The target was a plasmid stabilization system protein from Haliscomenobacter.

Target sequence: MANSYQIVVTPRAEQKLEDIVFYVKENASEETAEKVRKGILETIKSLAKMPTAHPLVPEISTEQVVFRRIMKWSYRIIYTIKENELTVVVVEINHEKEDLEKLKGVIL

Starting nanobody, numbered sequentially along the chain: EVQLVESGGGLVQPGGSLRLSCTTSTSGLTILRMGWYRQAPGKQRELVASINILDVPKYADSMKGRFTISRDNARNTVFLEMNNLTTEDTAVYYCNAEAYRFGSPVKDYWGQGTQVTVSS

Computed backbone of the complex, before any changes:
């Protein structure tokens, strides 16, 4: 039976979304930037169902916290799952070309 | 708004133990981190221990091994177990919560403090 998860977006992940939106606004258009915002947020909302269905991110996972990611276009949305609380915590949003090793120690 | 209710302070002899608890209530905010700070007279407030939304604890170096922070996942309650207390641990202990709602700044919330006194 599939559960419905609550979704928390951390302040870091929110700031990264706003940085992406600002970049797209400056380099393309406000219309395109809002499309990007909407698409990323809809993808985040989709994690309310079956959040275990997406790949692990072992590069940044620890013994205590296992991370997964879902893609929207060229953007990675990195999250972890608190199963006992039925909660998905989105911790990072970045471009697929960004080096995951840079994230060690800075997420949260 | 976040409200913090602390309990468990008091007077204890050196070598003794105390357990502090702090329960938060929120109206629409997410708790990102909860923890304990302390302030002895004439000193600055210092971190004792914290636990974040991912249940990862952090301890000040001097408390590691003697103090344990834990969280009740269902109730937004954190506990600080303090063992092998010395007079150096005498201070007012404050519960802290970092709370957040999407679109708003992170804010720190503080309890009123509970006195811990270790005396022979």
């Amino acid at each position: 039976m599939a559960n419905s998860y609550q979704i928390v977006v951390t302040p870091r992940a929110e700031q990264k979304l706003e940085d992406i939106v600002f970049y797209v606004k400056e380099n393309a258009s406000e219309e395109t930037a809002e499309k990007v915002r909407k698409g990323i947020l809809e993808t985040i909302k989709s994690l309310a169902k079956m959040p275990t269905a997406h790949p692990l991110v072992p590069e940044i996972s620890t013994e205590q916290v296992v991370f997964r990611r879902i893609m929207k276009w060229s953007y990675r949305i990195i999250y972890t799952i608190k199963e006992n609380e039925l909660t998905v915590v989105v911790v990072e949003i970045n471009h697929e070309k960004e080096d995951l090793e840079k994230l060690k120690g800075v997420i949260l | 708004e976040v409200q913090l209710v602390e309990s468990g302070g008091g007077l204890v002899q050196p070598g003794g133990s105390l357990r502090l608890s702090c329960t938060t209530s929120t109206s629409g905010l997410t708790i990102l981190r909860m923890g304990w700070y302390r302030q002895a007279p004439g000193k600055q407030r210092e971190l004792v221990a914290s636990i974040n939304i991912l249940d990862v604890p952090k301890y000040a170096d001097s408390m590691k091994g003697r103090f344990t922070i834990s969280r009740d996942n269902a109730r937004n309650t954190v506990f600080l177990e303090m063992n092998n207390l010395t007079t150096e641990d005498t201070a007012v202990y404050y519960c802290n919560a970092e709370a957040y709602r999407f679109g708003s700044p992170v804010k720190d919330y503080w309890g009123q403090g509970t006195q811990v006194t270790v005396s022979s």

All structures and binding effects described here were inferred by computation, and none was measured.

The first design combined two replacements in the binder, P57G in CDR2 and F102I in CDR3. P57 had only grazed target Q64, while F102 had rested against V9 and E14. The pair was predicted to render the binder far less potent than the starting sequence, which remained the working design. No reliable bound pose emerged. Either the lost ring or a more flexible CDR2 could have been responsible.

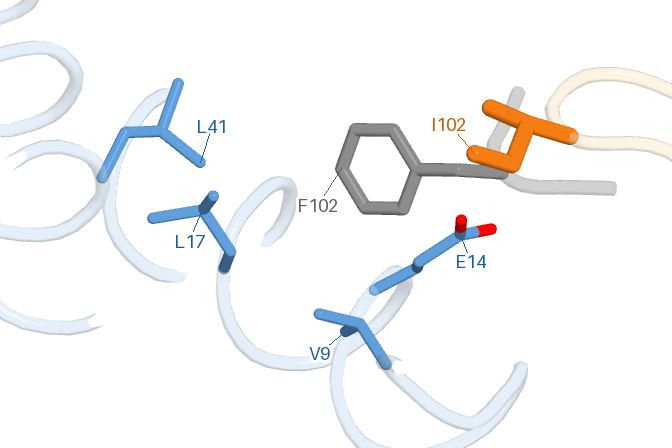
F102I near target V9, E14, L17 and L41, with the old side chain in gray, the new one in orange and target residues in blue. Throughout, dashed lines are the polar contacts of just the one model drawn; the discussion ignores those that don't recur across predictions.

N52I replaced a CDR2 asparagine that lay at the fringe of target L108. The predicted effect was weaker binding, and N52 stayed. The isoleucine made fuller contact with L108, but binder L54 lost target V65. A branched, hydrophobic side chain here may have shifted the loop at its neighbor's expense.

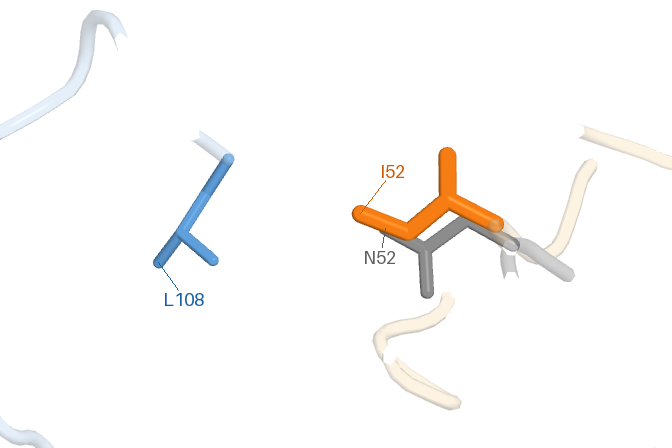
N52I beside target L108.

D55S removed a negative charge in CDR2 that sat close to the like-charged target E85. Predicted affinity declined, so D55 was retained. The serine had no lasting contact with the target. Relieving the repulsion was evidently not enough, perhaps because the aspartate also shaped the loop or complemented nearby target K82.

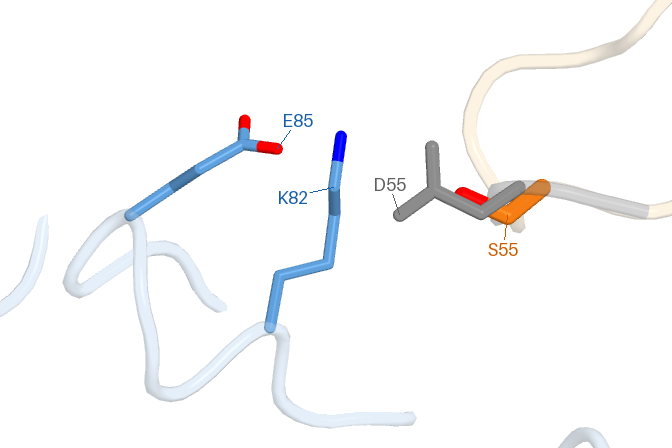
D55S with target K82 and E85.

F102T changed only the CDR3 phenylalanine that lay against target V9 and E14. In the prediction, this variant underperformed the working design by a wide margin and was dropped. It could not be placed on the target with confidence. Threonine probably offered too little surface to stand in for the ring.

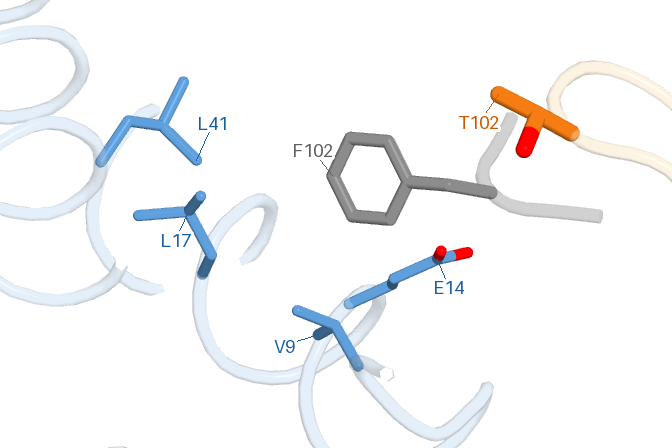
F102T with target V9, E14, L17 and L41.

V106L lengthened a CDR3 side chain that touched target P11. The replacement was predicted to make the binder more potent, and it entered the working design. The leucine itself held no steady target contact, but binder Y100 gained one with V9. The benefit may therefore have been indirect, through the way CDR3 settled.

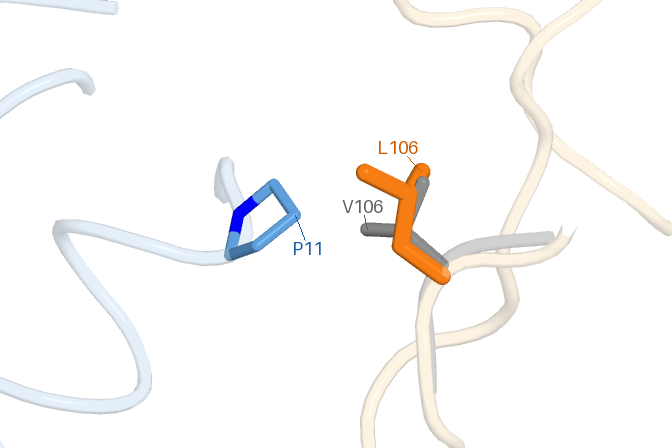
V106L beside target P11.

F102N put a small amide in place of the ring that met target V9 and E14. The expected effect was much weaker binding, and the phenylalanine stayed. The asparagine made no persistent contact, binder T30 lost V8, and binder Y100 lost V9 and T10. Losses in both CDR1 and CDR3 suggested that the ring helped seat more than its own loop.

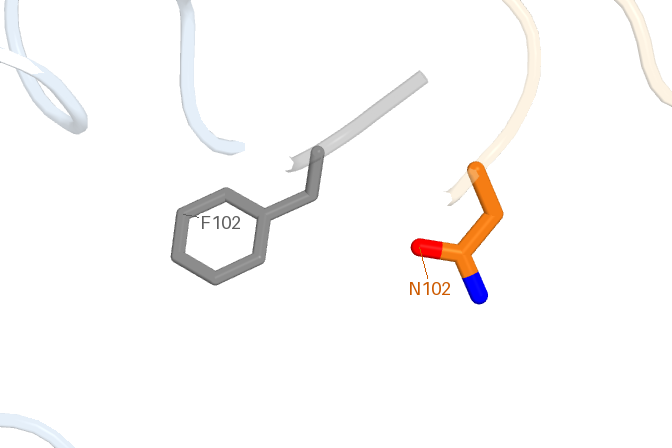
F102N, with the old binder laid onto the new pose and no target residue close enough to be drawn.

The next design paired I53L with F102Y. In CDR2, I53 had a backbone hydrogen bond to target K82 and touched V89 and L108, while F102 lay against V9 and E14. Computed affinity held about steady, and neither replacement was adopted. L53 kept K82 and V89 but not L108, and Y102 kept both of the phenylalanine's partners. Both were conservative changes, and the result fitted a need for an aromatic ring at 102.

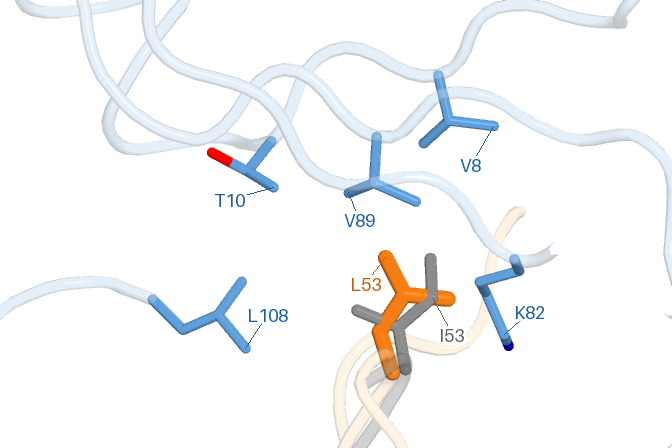
I53L among target V8, T10, K82, V89 and L108.

T30I and F102R were introduced together, altering the CDR1 threonine that touched target V8 and the ring that covered V9 and E14. Modelled binding fell far short of the working design, and both were discarded. No dependable pose was found. Arginine could in principle have paired with E14, but losing the ring again was a sufficient explanation, leaving the effect of T30I unknown.

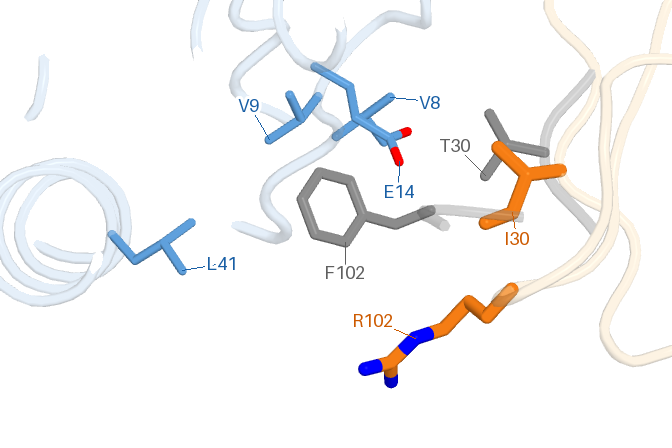
F102R and T30I with target V8, V9, E14 and L41, the variant laid onto the earlier design's pose.

N52D placed a negative charge on the CDR2 residue that by now rested against target L108. It was predicted to render the binder more potent, and it joined V106L in the working design. The aspartate kept L108, and binder L32 in CDR1 gained target T10. The contacts did not explain the gain well, though a small polar residue seemed to suit this loop position better than isoleucine had.

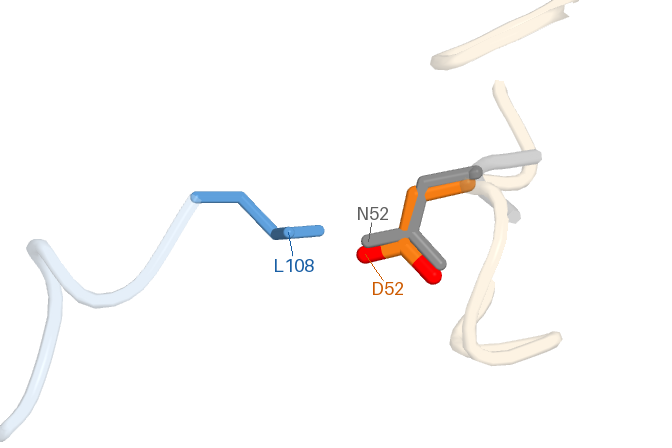
N52D beside target L108.

L54V shortened the CDR2 leucine that nestled among target V65, F67, V89, V91 and L108. The computed effect was weaker binding, so L54 was kept. Valine held V65, V89 and L108 and picked up T80, but lost F67 and V91. It probably lacked the reach to fill this hydrophobic patch.

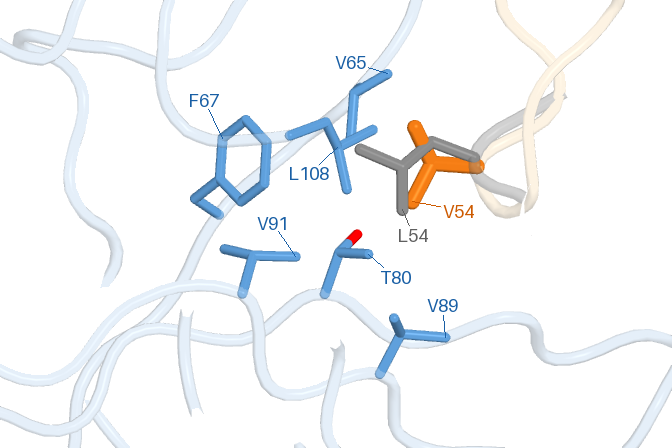
L54V among target V65, F67, T80, V89, V91 and L108.

M34V changed a CDR1 residue with no regular target contact. Predicted affinity was essentially unchanged, and the working design stayed as it was. The valine also stood clear of the target, and although binder L32 lost T10, that contact appeared to matter little.

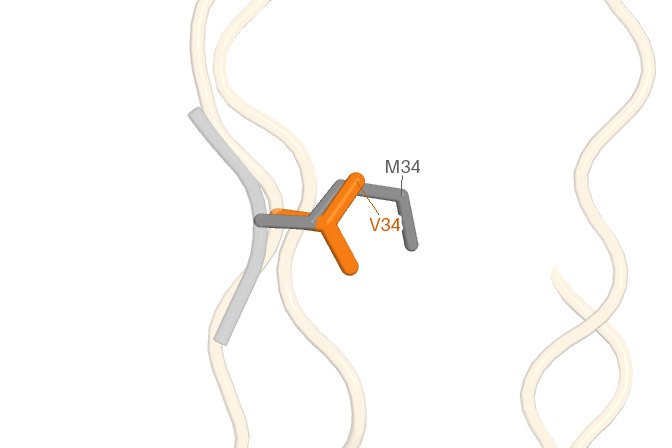
M34V, with no target residue close enough to be drawn.

Y100R replaced the CDR3 tyrosine that lay along target V9, T10 and P11 and hydrogen-bonded to the V9 backbone. The variant was predicted to underperform the working design greatly and was set aside. Yet the arginine bonded to the backbones of V9 and T10, touched P11 and formed a salt bridge with E14. Elsewhere, binder I53 gained V8 and L32 lost T10. The added polar bonds apparently could not make up for a flat ring lying on V9 and T10.

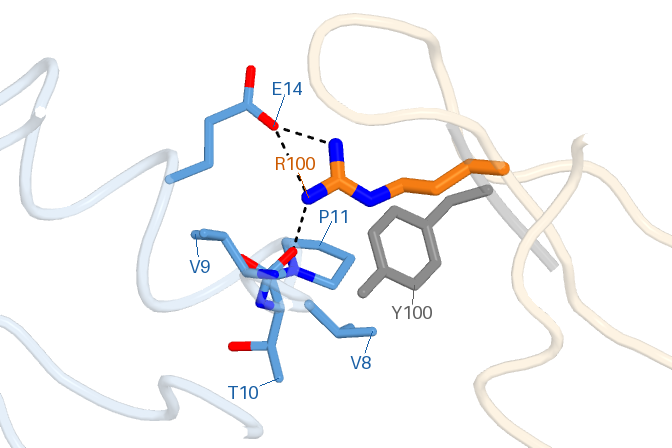
Y100R with target V8, V9, T10, P11 and E14.

D55G was combined with Y100H. D55 in the working design formed a salt bridge with target K82 while still near E85, and Y100 covered V9 through P11. The pair was predicted to leave the binder far less potent, and neither was carried forward. The bound pose became uncertain. Glycine gave up the salt bridge and histidine offered a smaller, more polar ring, but their effects could not be separated.

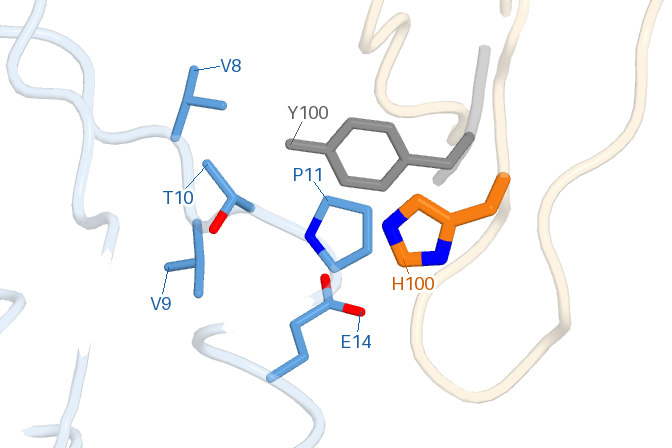
Y100H with target V8, V9, T10, P11 and E14.

Y100L exchanged the same ring on target V9, T10 and P11 for an aliphatic side chain. The predicted effect was much weaker binding, and the tyrosine remained. No trustworthy pose was obtained. Hydrophobicity alone seemed insufficient, pointing to the size and flatness of the ring.

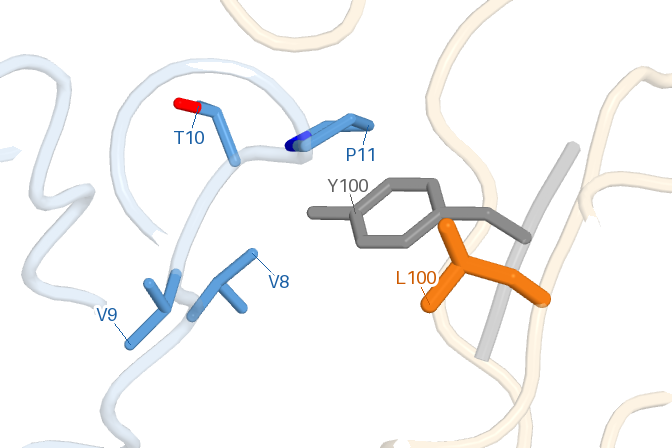
Y100L with target V8, V9, T10 and P11.

V56I enlarged a CDR2 residue that only brushed target Q64 and V65. Modelled affinity stayed about level, and the replacement was not taken up. Isoleucine met both residues more fully, while binder L32 lost T10. Extra contact at this edge of the site seemed to bring no net benefit.

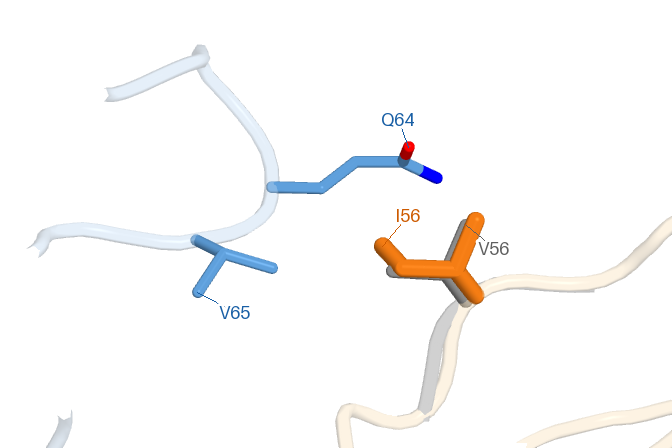
V56I beside target Q64 and V65.

L32N and L54P replaced two leucines, one in CDR1 against target T10 and P11, the other in CDR2 against V65, F67, V89, V91 and L108. Predicted binding trailed the working design by a large margin, and both leucines were kept. The complex had no well-defined pose. Both replacements removed hydrophobic surface, and proline may also have distorted CDR2. The earlier L54V result made position 54 a suspect without clearing position 32.

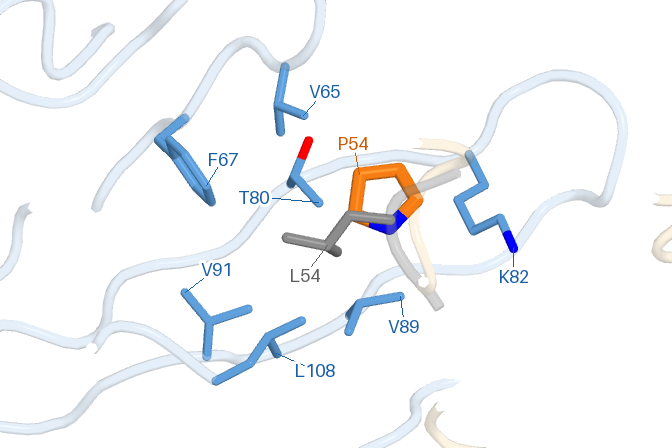
L54P among target V65, F67, V89, V91 and L108, the variant laid onto the earlier design's pose.

M34V returned alongside Y100F. M34 had no steady target partner, while Y100 lay on V9, T10 and P11 with a hydrogen bond to the V9 backbone. The pair was predicted to make the binder more potent, and both entered the working design. F100 lost the hydrogen bond and touched V8, T10 and P11. Binder L106 gained P11, L32 lost T10, and V34 stayed off the target. Since M34V alone had been neutral, Y100F was the likelier source of the gain, perhaps because a less polar ring sat better on this surface.

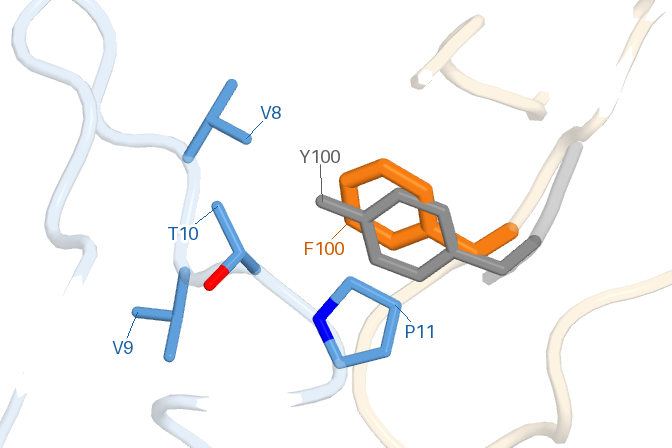
Y100F with target V8, V9, T10 and P11.

That design was the best overall, carrying M34V, N52D, Y100F and V106L. It was predicted to bind far better than the starting nanobody, with a confidently modelled interface.

Final sequence: EVQLVESGGGLVQPGGSLRLSCTTSTSGLTILRVGWYRQAPGKQRELVASIDILDVPKYADSMKGRFTISRDNARNTVFLEMNNLTTEDTAVYYCNAEAFRFGSPLKDYWGQGTQVTVSS

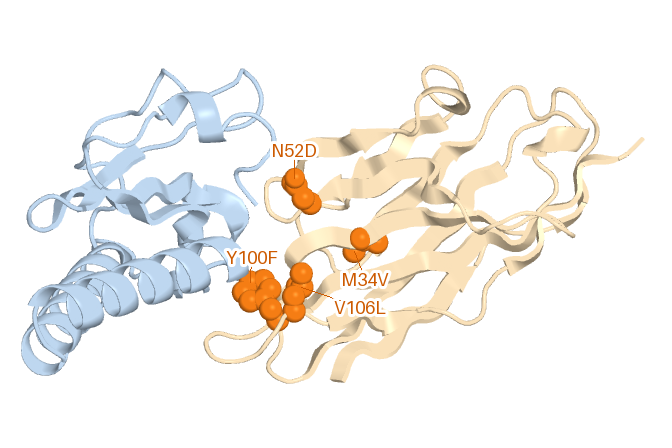
The final complex, with the target in pale blue, the binder in pale orange and side chains that differ from the start as orange spheres.

Overall, the predictions favored a binder that covered two areas of the target. Along target V8 to P11 and E14, they favored large aromatic rings in CDR3: phenylalanine at 100, and phenylalanine or possibly tyrosine at 102. Leucine was preferred to valine at 106, while binder T30 touched V8 and the G103 backbone bonded to E14. On the hydrophobic patch of target V65, F67, V89, V91 and L108, they favored a full-length leucine at binder position 54, with I53 beside it bonding through its backbone to K82. Aspartate was preferred at both 52 and 55, despite the nearness of D55 to target E85, which formed a salt bridge with framework R71 in the final model.

The replacements to avoid, by these predictions, were non-aromatic residues at 100 or 102, a shorter side chain at 54, isoleucine at 52 and serine at 55. Positions 34 and 56 tolerated the modest changes tried. New contacts were not a reliable sign of stronger predicted binding, and even a salt bridge to E14 did not compensate for a lost ring.